# A nanobody against a putative Se/S carrier protein-like domain

The target was a putative Se/S carrier protein-like domain-containing protein from Clostridium.

Target sequence: MEVCDDKYIMVIASNSQATYLYNELMKKGINVEFISTPAKISSGCSKSIIFNSKDTKEIVLEVKNIKIKIDGIYNMVKNDKDYNYIKI

Starting nanobody, numbered sequentially along the chain: QVQLAESGGGLVQPGGSLRLSCSASGGWLFIESMGWYRQAPGKQRELVASIDLWEGGTTNYADSVKGRFTISRDNVEKRVYLEMNNLKPEDTAVYYCNAKLLYNEYWGQGTQVTVSS

Every structure and every effect of an edit described here was computed, and none was measured.

## The CDR1 and CDR3 loops

Let us begin with valine in place of the binder's Met34. With this edit, the predicted affinity stayed where it was. Neither side chain kept a steady contact with the target, and methionine remained.

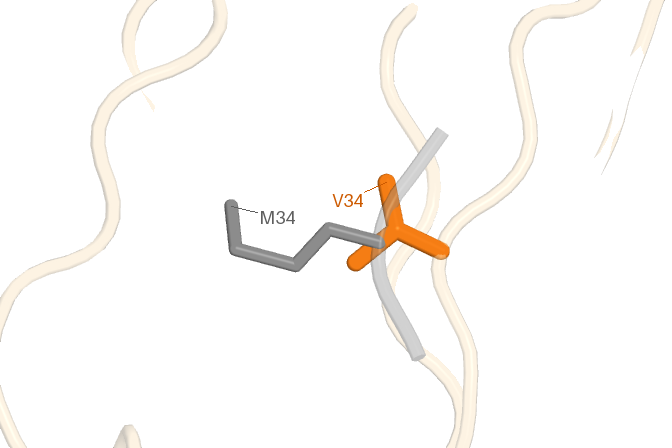
Valine in place of Met34, with the old side chain gray and the new one orange; target residues, blue in these close-ups, are too distant to appear. The close-ups each come from a single predicted structure, whose polar contacts are dashed; the text goes by what most predictions agree on, which may be fewer bonds.

Predicted binding after putting threonine in place of Leu102, in CDR3, remained comparable. Leucine had rested on the target's Val63 and Ile70, whereas threonine lay against Val60 and Lys64. The binder's neighboring Tyr103 lost two hydrogen bonds to the target's backbone. The new contacts may have offset these losses, but with nothing gained, leucine stayed.

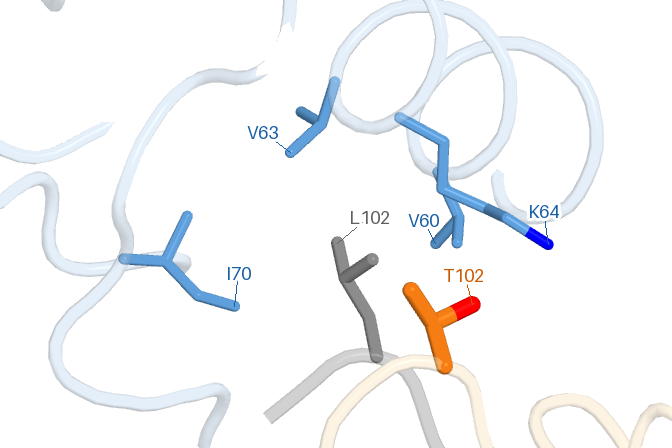
Threonine in place of Leu102, with the target's Val60, Val63, Lys64 and Ile70.

When methionine in place of Gly26 was introduced into CDR1, modelled binding improved. Glycine had only grazed the target's Ile88. Methionine reached both Ile86 and Ile88, and the binder's Val2 also settled against Ile88. A flexible, greasy side chain probably covered nonpolar surface that glycine had left open. This became the best design so far.

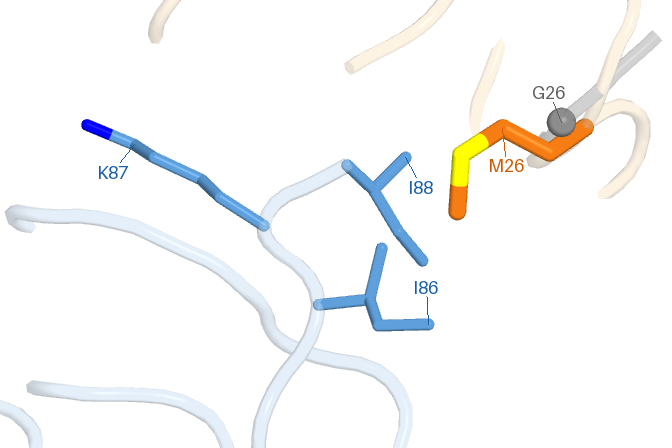
Methionine in place of Gly26, with the target's Ile86, Lys87 and Ile88.

## The target's helix and the neighboring strands

When phenylalanine in place of Trp54 was applied in CDR2, contact with the target was predicted to strengthen. Tryptophan had lain on Lys57 and Val60 of the target's helix. Phenylalanine sat on Val60 and Leu61, and the binder's Glu55 now touched Leu61 too. The smaller ring apparently fitted this hydrophobic patch more snugly, and the edit was carried forward.

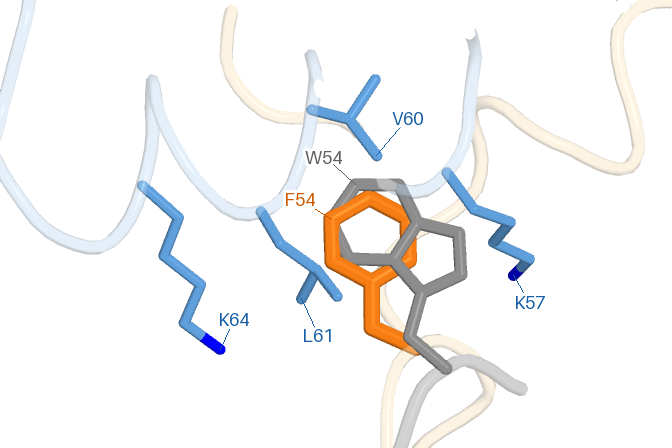
Phenylalanine in place of Trp54, with the target's Lys57, Val60, Leu61 and Lys64.

The binder with isoleucine in place of Tyr103 underperformed the best design so far in the prediction. Tyrosine had covered the target's Ile70, Gly72 and Ile73 and hydrogen-bonded to the backbone of Ile88. Isoleucine kept only Ile70 and Gly72. Being shorter and without a hydroxyl, it presumably gave up more than a new hydrogen bond elsewhere could repay. Tyrosine stayed.

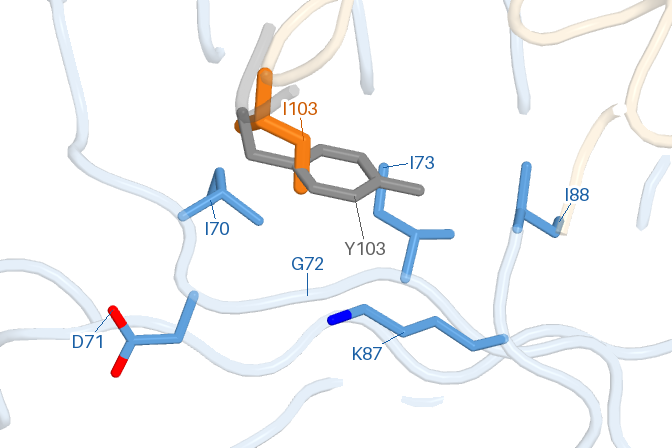
Isoleucine in place of Tyr103, with the target's Ile70 through Ile73, Lys87 and Ile88.

The next variant paired aspartate in place of Leu29 with phenylalanine in place of Leu101. Should both edits be made, the prediction said, recognition of the target would improve. Aspartate kept leucine's contact with the target's Thr56 and also leaned on Tyr8, forming a hydrogen bond to it. Phenylalanine lay on the target's Ile88, as leucine had.

Elsewhere, the binder's Phe54 and Glu55 engaged the target's Lys57, the latter through a salt bridge, while Gln1 and Val2 lost their hold on the target. This variant alone could not tell us which edit mattered. Both were carried forward.

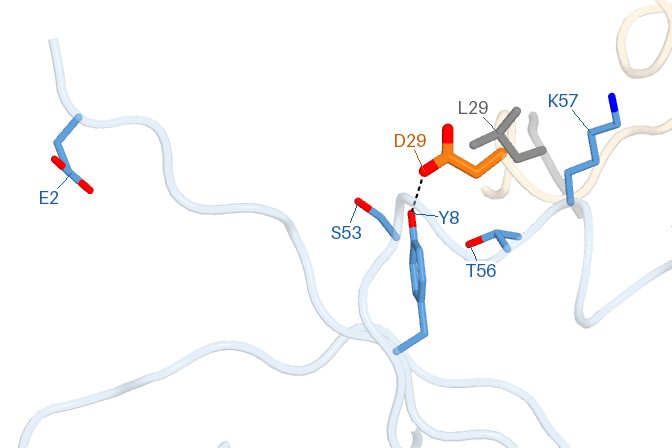
Aspartate in place of Leu29, with the target's Tyr8, Ser53, Thr56 and Lys57.

With glutamine in place of Phe54, the predicted affinity fell sharply. The ring had spanned the target's Lys57, Val60 and Leu61, with a backbone hydrogen bond to Lys57. Glutamine merely brushed Val60 and Lys64. A polar amide was probably a poor cover for this greasy face, and phenylalanine stayed.

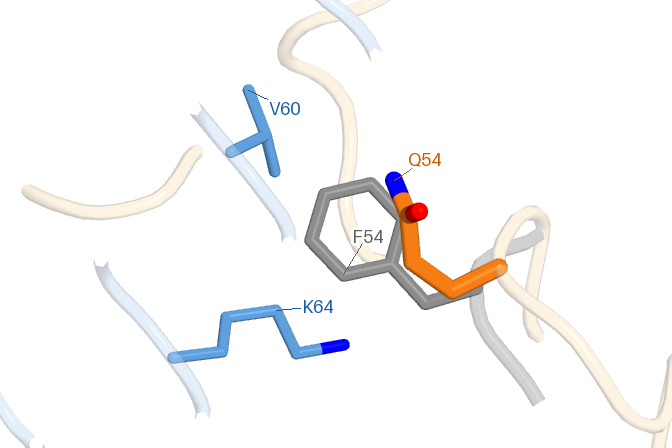
Glutamine in place of Phe54, with the old binder laid onto the new pose and the target's Val60 and Lys64.

Computed binding after putting leucine in place of Phe30, in CDR1, deteriorated greatly. Look at what the ring had touched on the target: Tyr8, Phe51 and Ile73 in the strands, Thr56 and Val60 in the helix, and the terminal Ile88. Leucine reached all but Val60, and both Leu102 and Tyr103 of the binder lost a hydrogen bond. Being hydrophobic was apparently not enough, and the pocket seemed to need the ring's full breadth. The edit was dropped.

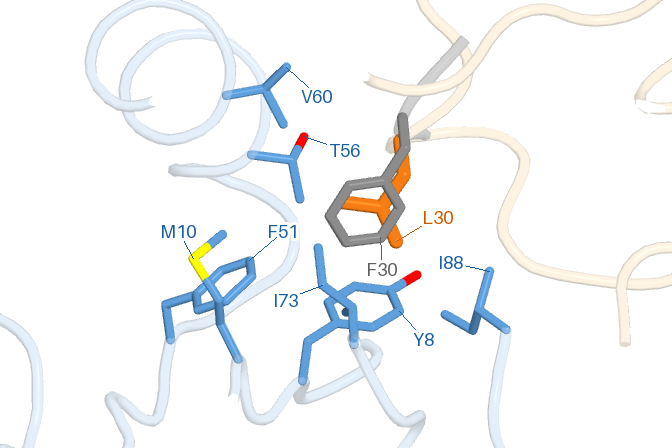
Leucine in place of Phe30, with the target's Tyr8, Phe51, Thr56, Val60, Ile73 and Ile88.

## Around the rim of the interface

When proline in place of Asp29 was introduced into the best design so far, predicted binding was left essentially unchanged. Proline still touched the target's Thr56 but lost Tyr8, hydrogen bond included. The salt bridge from the binder's Glu55 to the target's Lys57 went too, so neither polar link seemed to count for much. Aspartate remained.

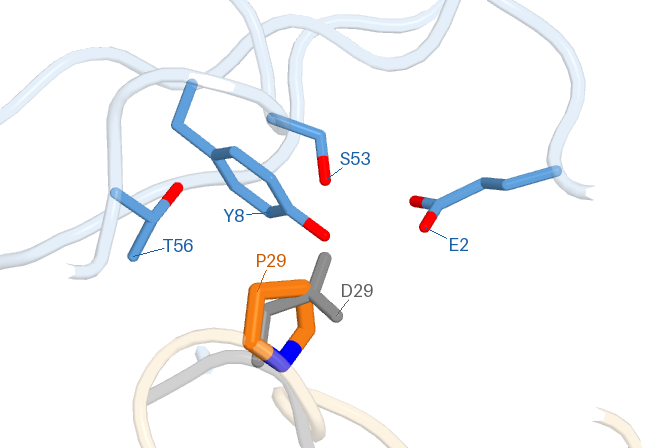
Proline in place of Asp29, with the target's Tyr8, Ser53 and Thr56.

When aspartate in place of the binder's Gly57 was applied, contact with the target was expected to persist unchanged. This CDR2 position had no lasting contact before or after, so the added charge presumably had nothing to act on. Glycine was kept.

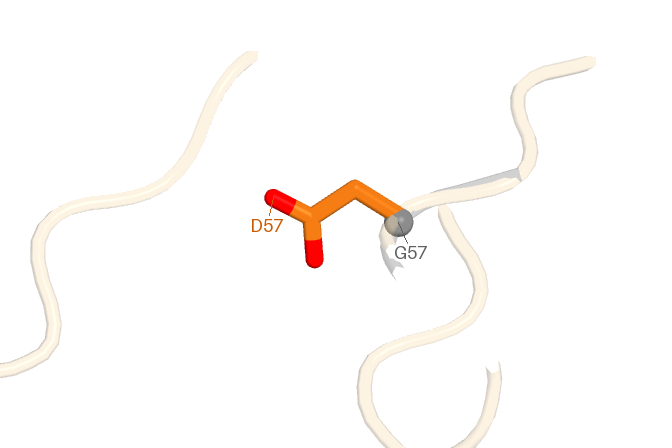
Aspartate in place of Gly57, with no target residue near enough to draw.

The binder with arginine in place of Glu32 was predicted to fall far short of the best design so far. Glutamate, in CDR1, had formed a salt bridge with the target's Lys64. With arginine, the binder could not be placed reliably on the target, so we had no new contacts to read. The likely cause was that a positive charge now faced another positive charge. Glutamate stayed.

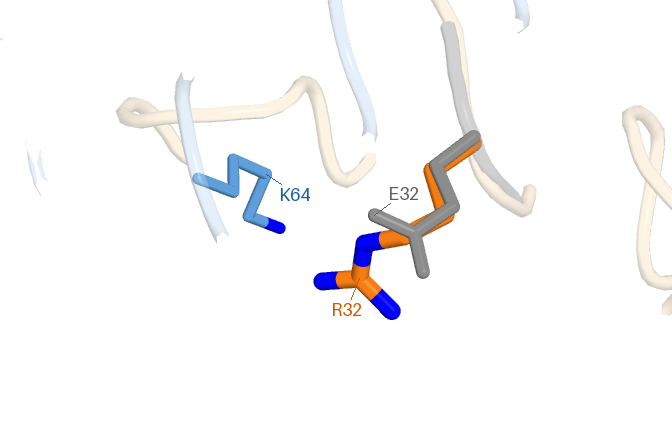
Arginine in place of Glu32, with the variant laid onto the earlier design's pose and the target's Lys64.

Valine in place of Met34 then came up again, now in the updated design. Should this edit be made, recognition was predicted to continue unaltered. Again neither residue held a steady contact. The binder's Val2 gained the target's Ile88 and Glu55 lost its salt bridge, with no evident net effect. Methionine remained.

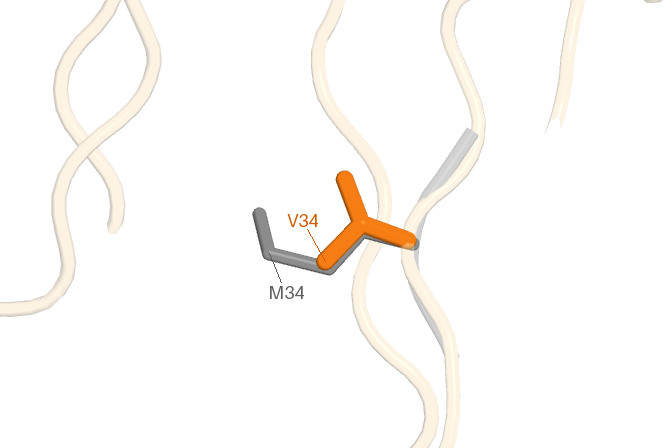
Valine in place of Met34, with no target residue close enough to show.

With glutamate in place of Gly27, the modelled affinity fell. Glycine had scarcely met the target's Ile88, while glutamate lay on Ile88 and Tyr8 and hydrogen-bonded to Tyr8. That might sound like a gain, but the binder's Met26 came off Ile88, Asp29 stopped leaning on Tyr8, and Glu55 lost its salt bridge. The new side chain may have displaced its neighbors, or the loop may have needed glycine's flexibility. The edit was not kept.

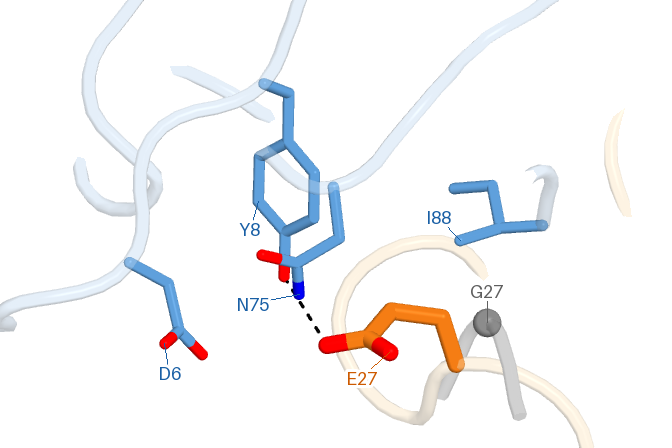
Glutamate in place of Gly27, with the target's Asp6, Tyr8, Asn75 and Ile88.

## The helix face and the pocket beside it

Predicted binding after combining arginine in place of Phe54 with tyrosine in place of Phe101 deteriorated severely. Arginine gave up the ring's contacts with the target's Val60 and Leu61 and only skimmed Lys57, a like charge. Tyrosine still rested on the target's Ile88. Given the glutamine result, position 54 was the natural suspect, although the pair did not separate the two effects. Neither edit was kept.

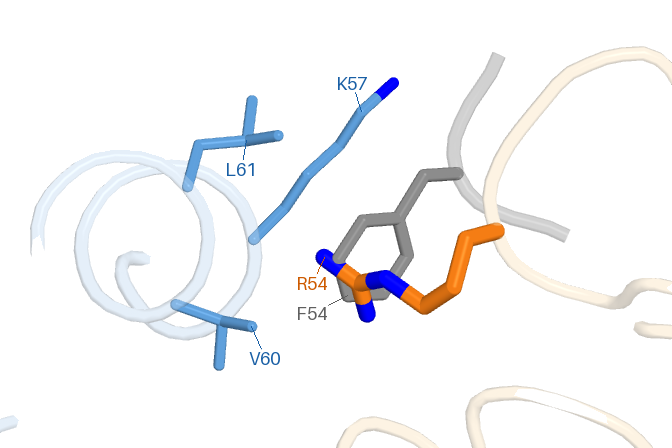
Arginine in place of Phe54, with the target's Lys57, Val60 and Leu61.

When isoleucine in place of Phe54 was introduced into the best design so far, computed binding was greatly weakened. Of the ring's three partners on the target, isoleucine kept only Val60, and the binder shifted its pose. Here, then, even a hydrophobic replacement fell short, which suggested that the helix favored a broad, flat ring. Phenylalanine stayed.

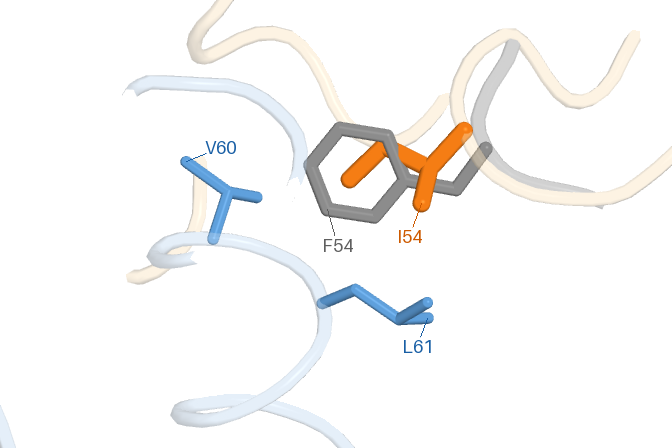
Isoleucine in place of Phe54, with the old binder laid onto the new pose and the target's Val60 and Leu61.

When leucine in place of Asp29 was applied, restoring the starting residue, contact with the target was predicted to hold steady. Leucine touched the target's Ser53 and Thr56 and gave up Tyr8. Think back to the pair of edits that brought in Asp29. Since undoing that half cost nothing apparent, Phe101 had probably supplied the gain, though its one contact, the same as leucine's, did not explain why. Aspartate remained.

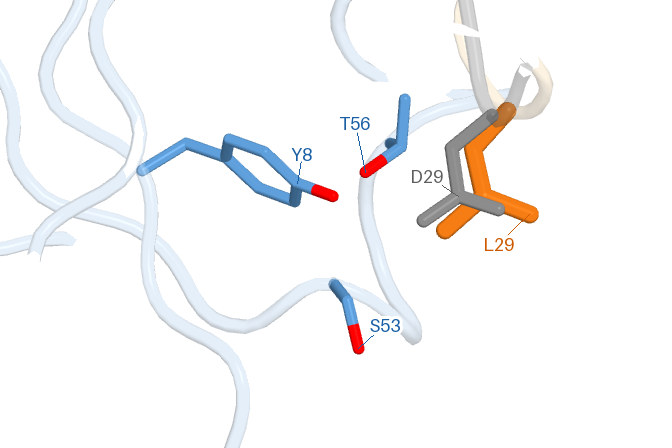
Leucine in place of Asp29, with the target's Tyr8, Ser53 and Thr56.

The binder with methionine in place of Phe30 was predicted to perform far below the best design so far. Methionine kept the target's Tyr8, Phe51, Thr56 and Ile73 but missed Val60 and Ile88. Like leucine, it lost Val60, supporting the idea that a rigid ring was needed to span the pocket. The edit was dropped.

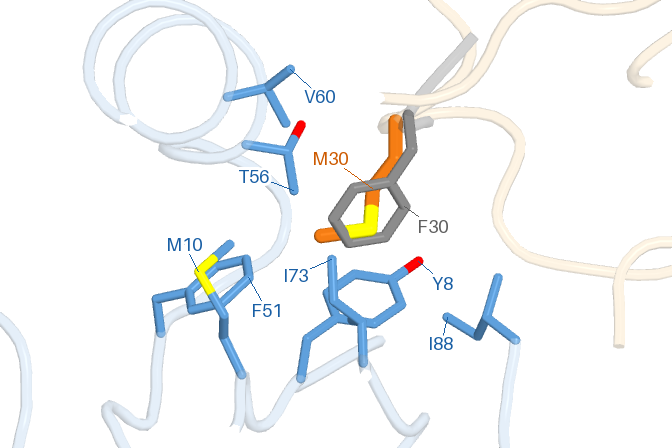
Methionine in place of Phe30, with the target's Tyr8, Phe51, Thr56, Val60, Ile73 and Ile88.

## CDR3 and the end of the helix

Should arginine be put in place of Leu102, recognition was expected to deteriorate drastically. By this stage leucine sat on the target's Val60 and Ile73, with a backbone hydrogen bond to Lys64. Arginine made only glancing contact with Val63, Lys64, Lys67 and Ile68, and the pose moved. Since threonine had been tolerated earlier, the trouble was probably a long, positive side chain at a nonpolar site flanked by lysines. Leucine stayed.

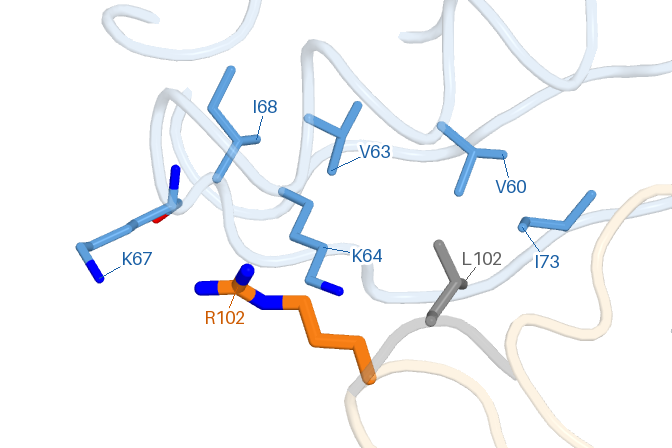
Arginine in place of Leu102, with the target's Val60, Val63, Lys64, Lys67, Ile68 and Ile73.

With arginine in place of Tyr103, the predicted affinity fell steeply. Tyrosine had by now moved to lie along the target's Lys64, Lys67 and Ile68, hydrogen-bonding to the backbone of Val63 and Ile68. Arginine lost all of that and hardly reached Lys69 and Ile70. The lysines may have repelled it, and like isoleucine it lacked tyrosine's pairing of ring and hydroxyl. Tyrosine was kept.

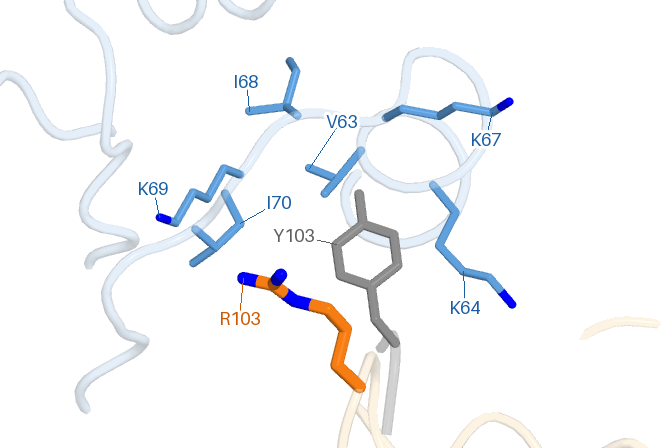
Arginine in place of Tyr103, with the target's Val63, Lys64 and Lys67 through Ile70.

## The interface as a whole

The best design overall carried methionine in place of Gly26, aspartate in place of Leu29, phenylalanine in place of Trp54 and phenylalanine in place of Leu101. It was predicted to bind far better than the starting nanobody, with a confidently modelled interface.

Its sequence was: QVQLAESGGGLVQPGGSLRLSCSASMGWDFIESMGWYRQAPGKQRELVASIDLFEGGTTNYADSVKGRFTISRDNVEKRVYLEMNNLKPEDTAVYYCNAKFLYNEYWGQGTQVTVSS

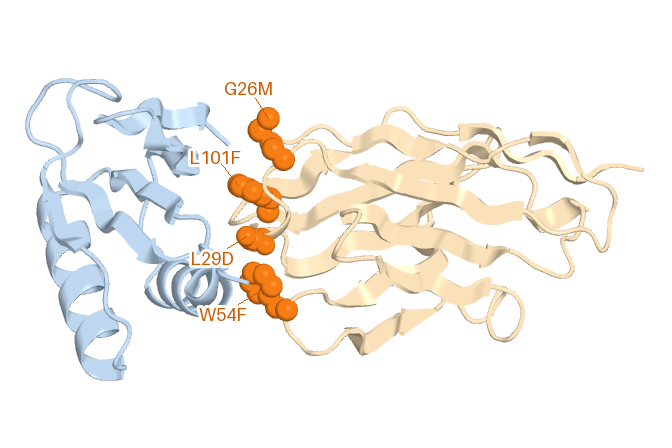
The whole final complex, with the target pale blue, the binder pale orange and the side chains that differ from the start as orange spheres.

So what did this target want? The predictions favored three aromatic anchors on the binder: phenylalanine at 30 in the pocket between helix and strands, phenylalanine at 54 on the target's Val60 and Leu61, and tyrosine at 103, bonding to the target's backbone. They also favored glutamate at 32 opposite the target's Lys64, an uncharged residue such as leucine at 102, and nonpolar cover for the target's Ile88 from methionine at 26 and probably phenylalanine at 101.

Binder positions 29, 34 and 57 tolerated the edits tried. The predictions argued against replacing an anchor with a non-aromatic side chain, against glutamate in place of Gly27, and against arginine facing the lysines in and just beyond the target's helix.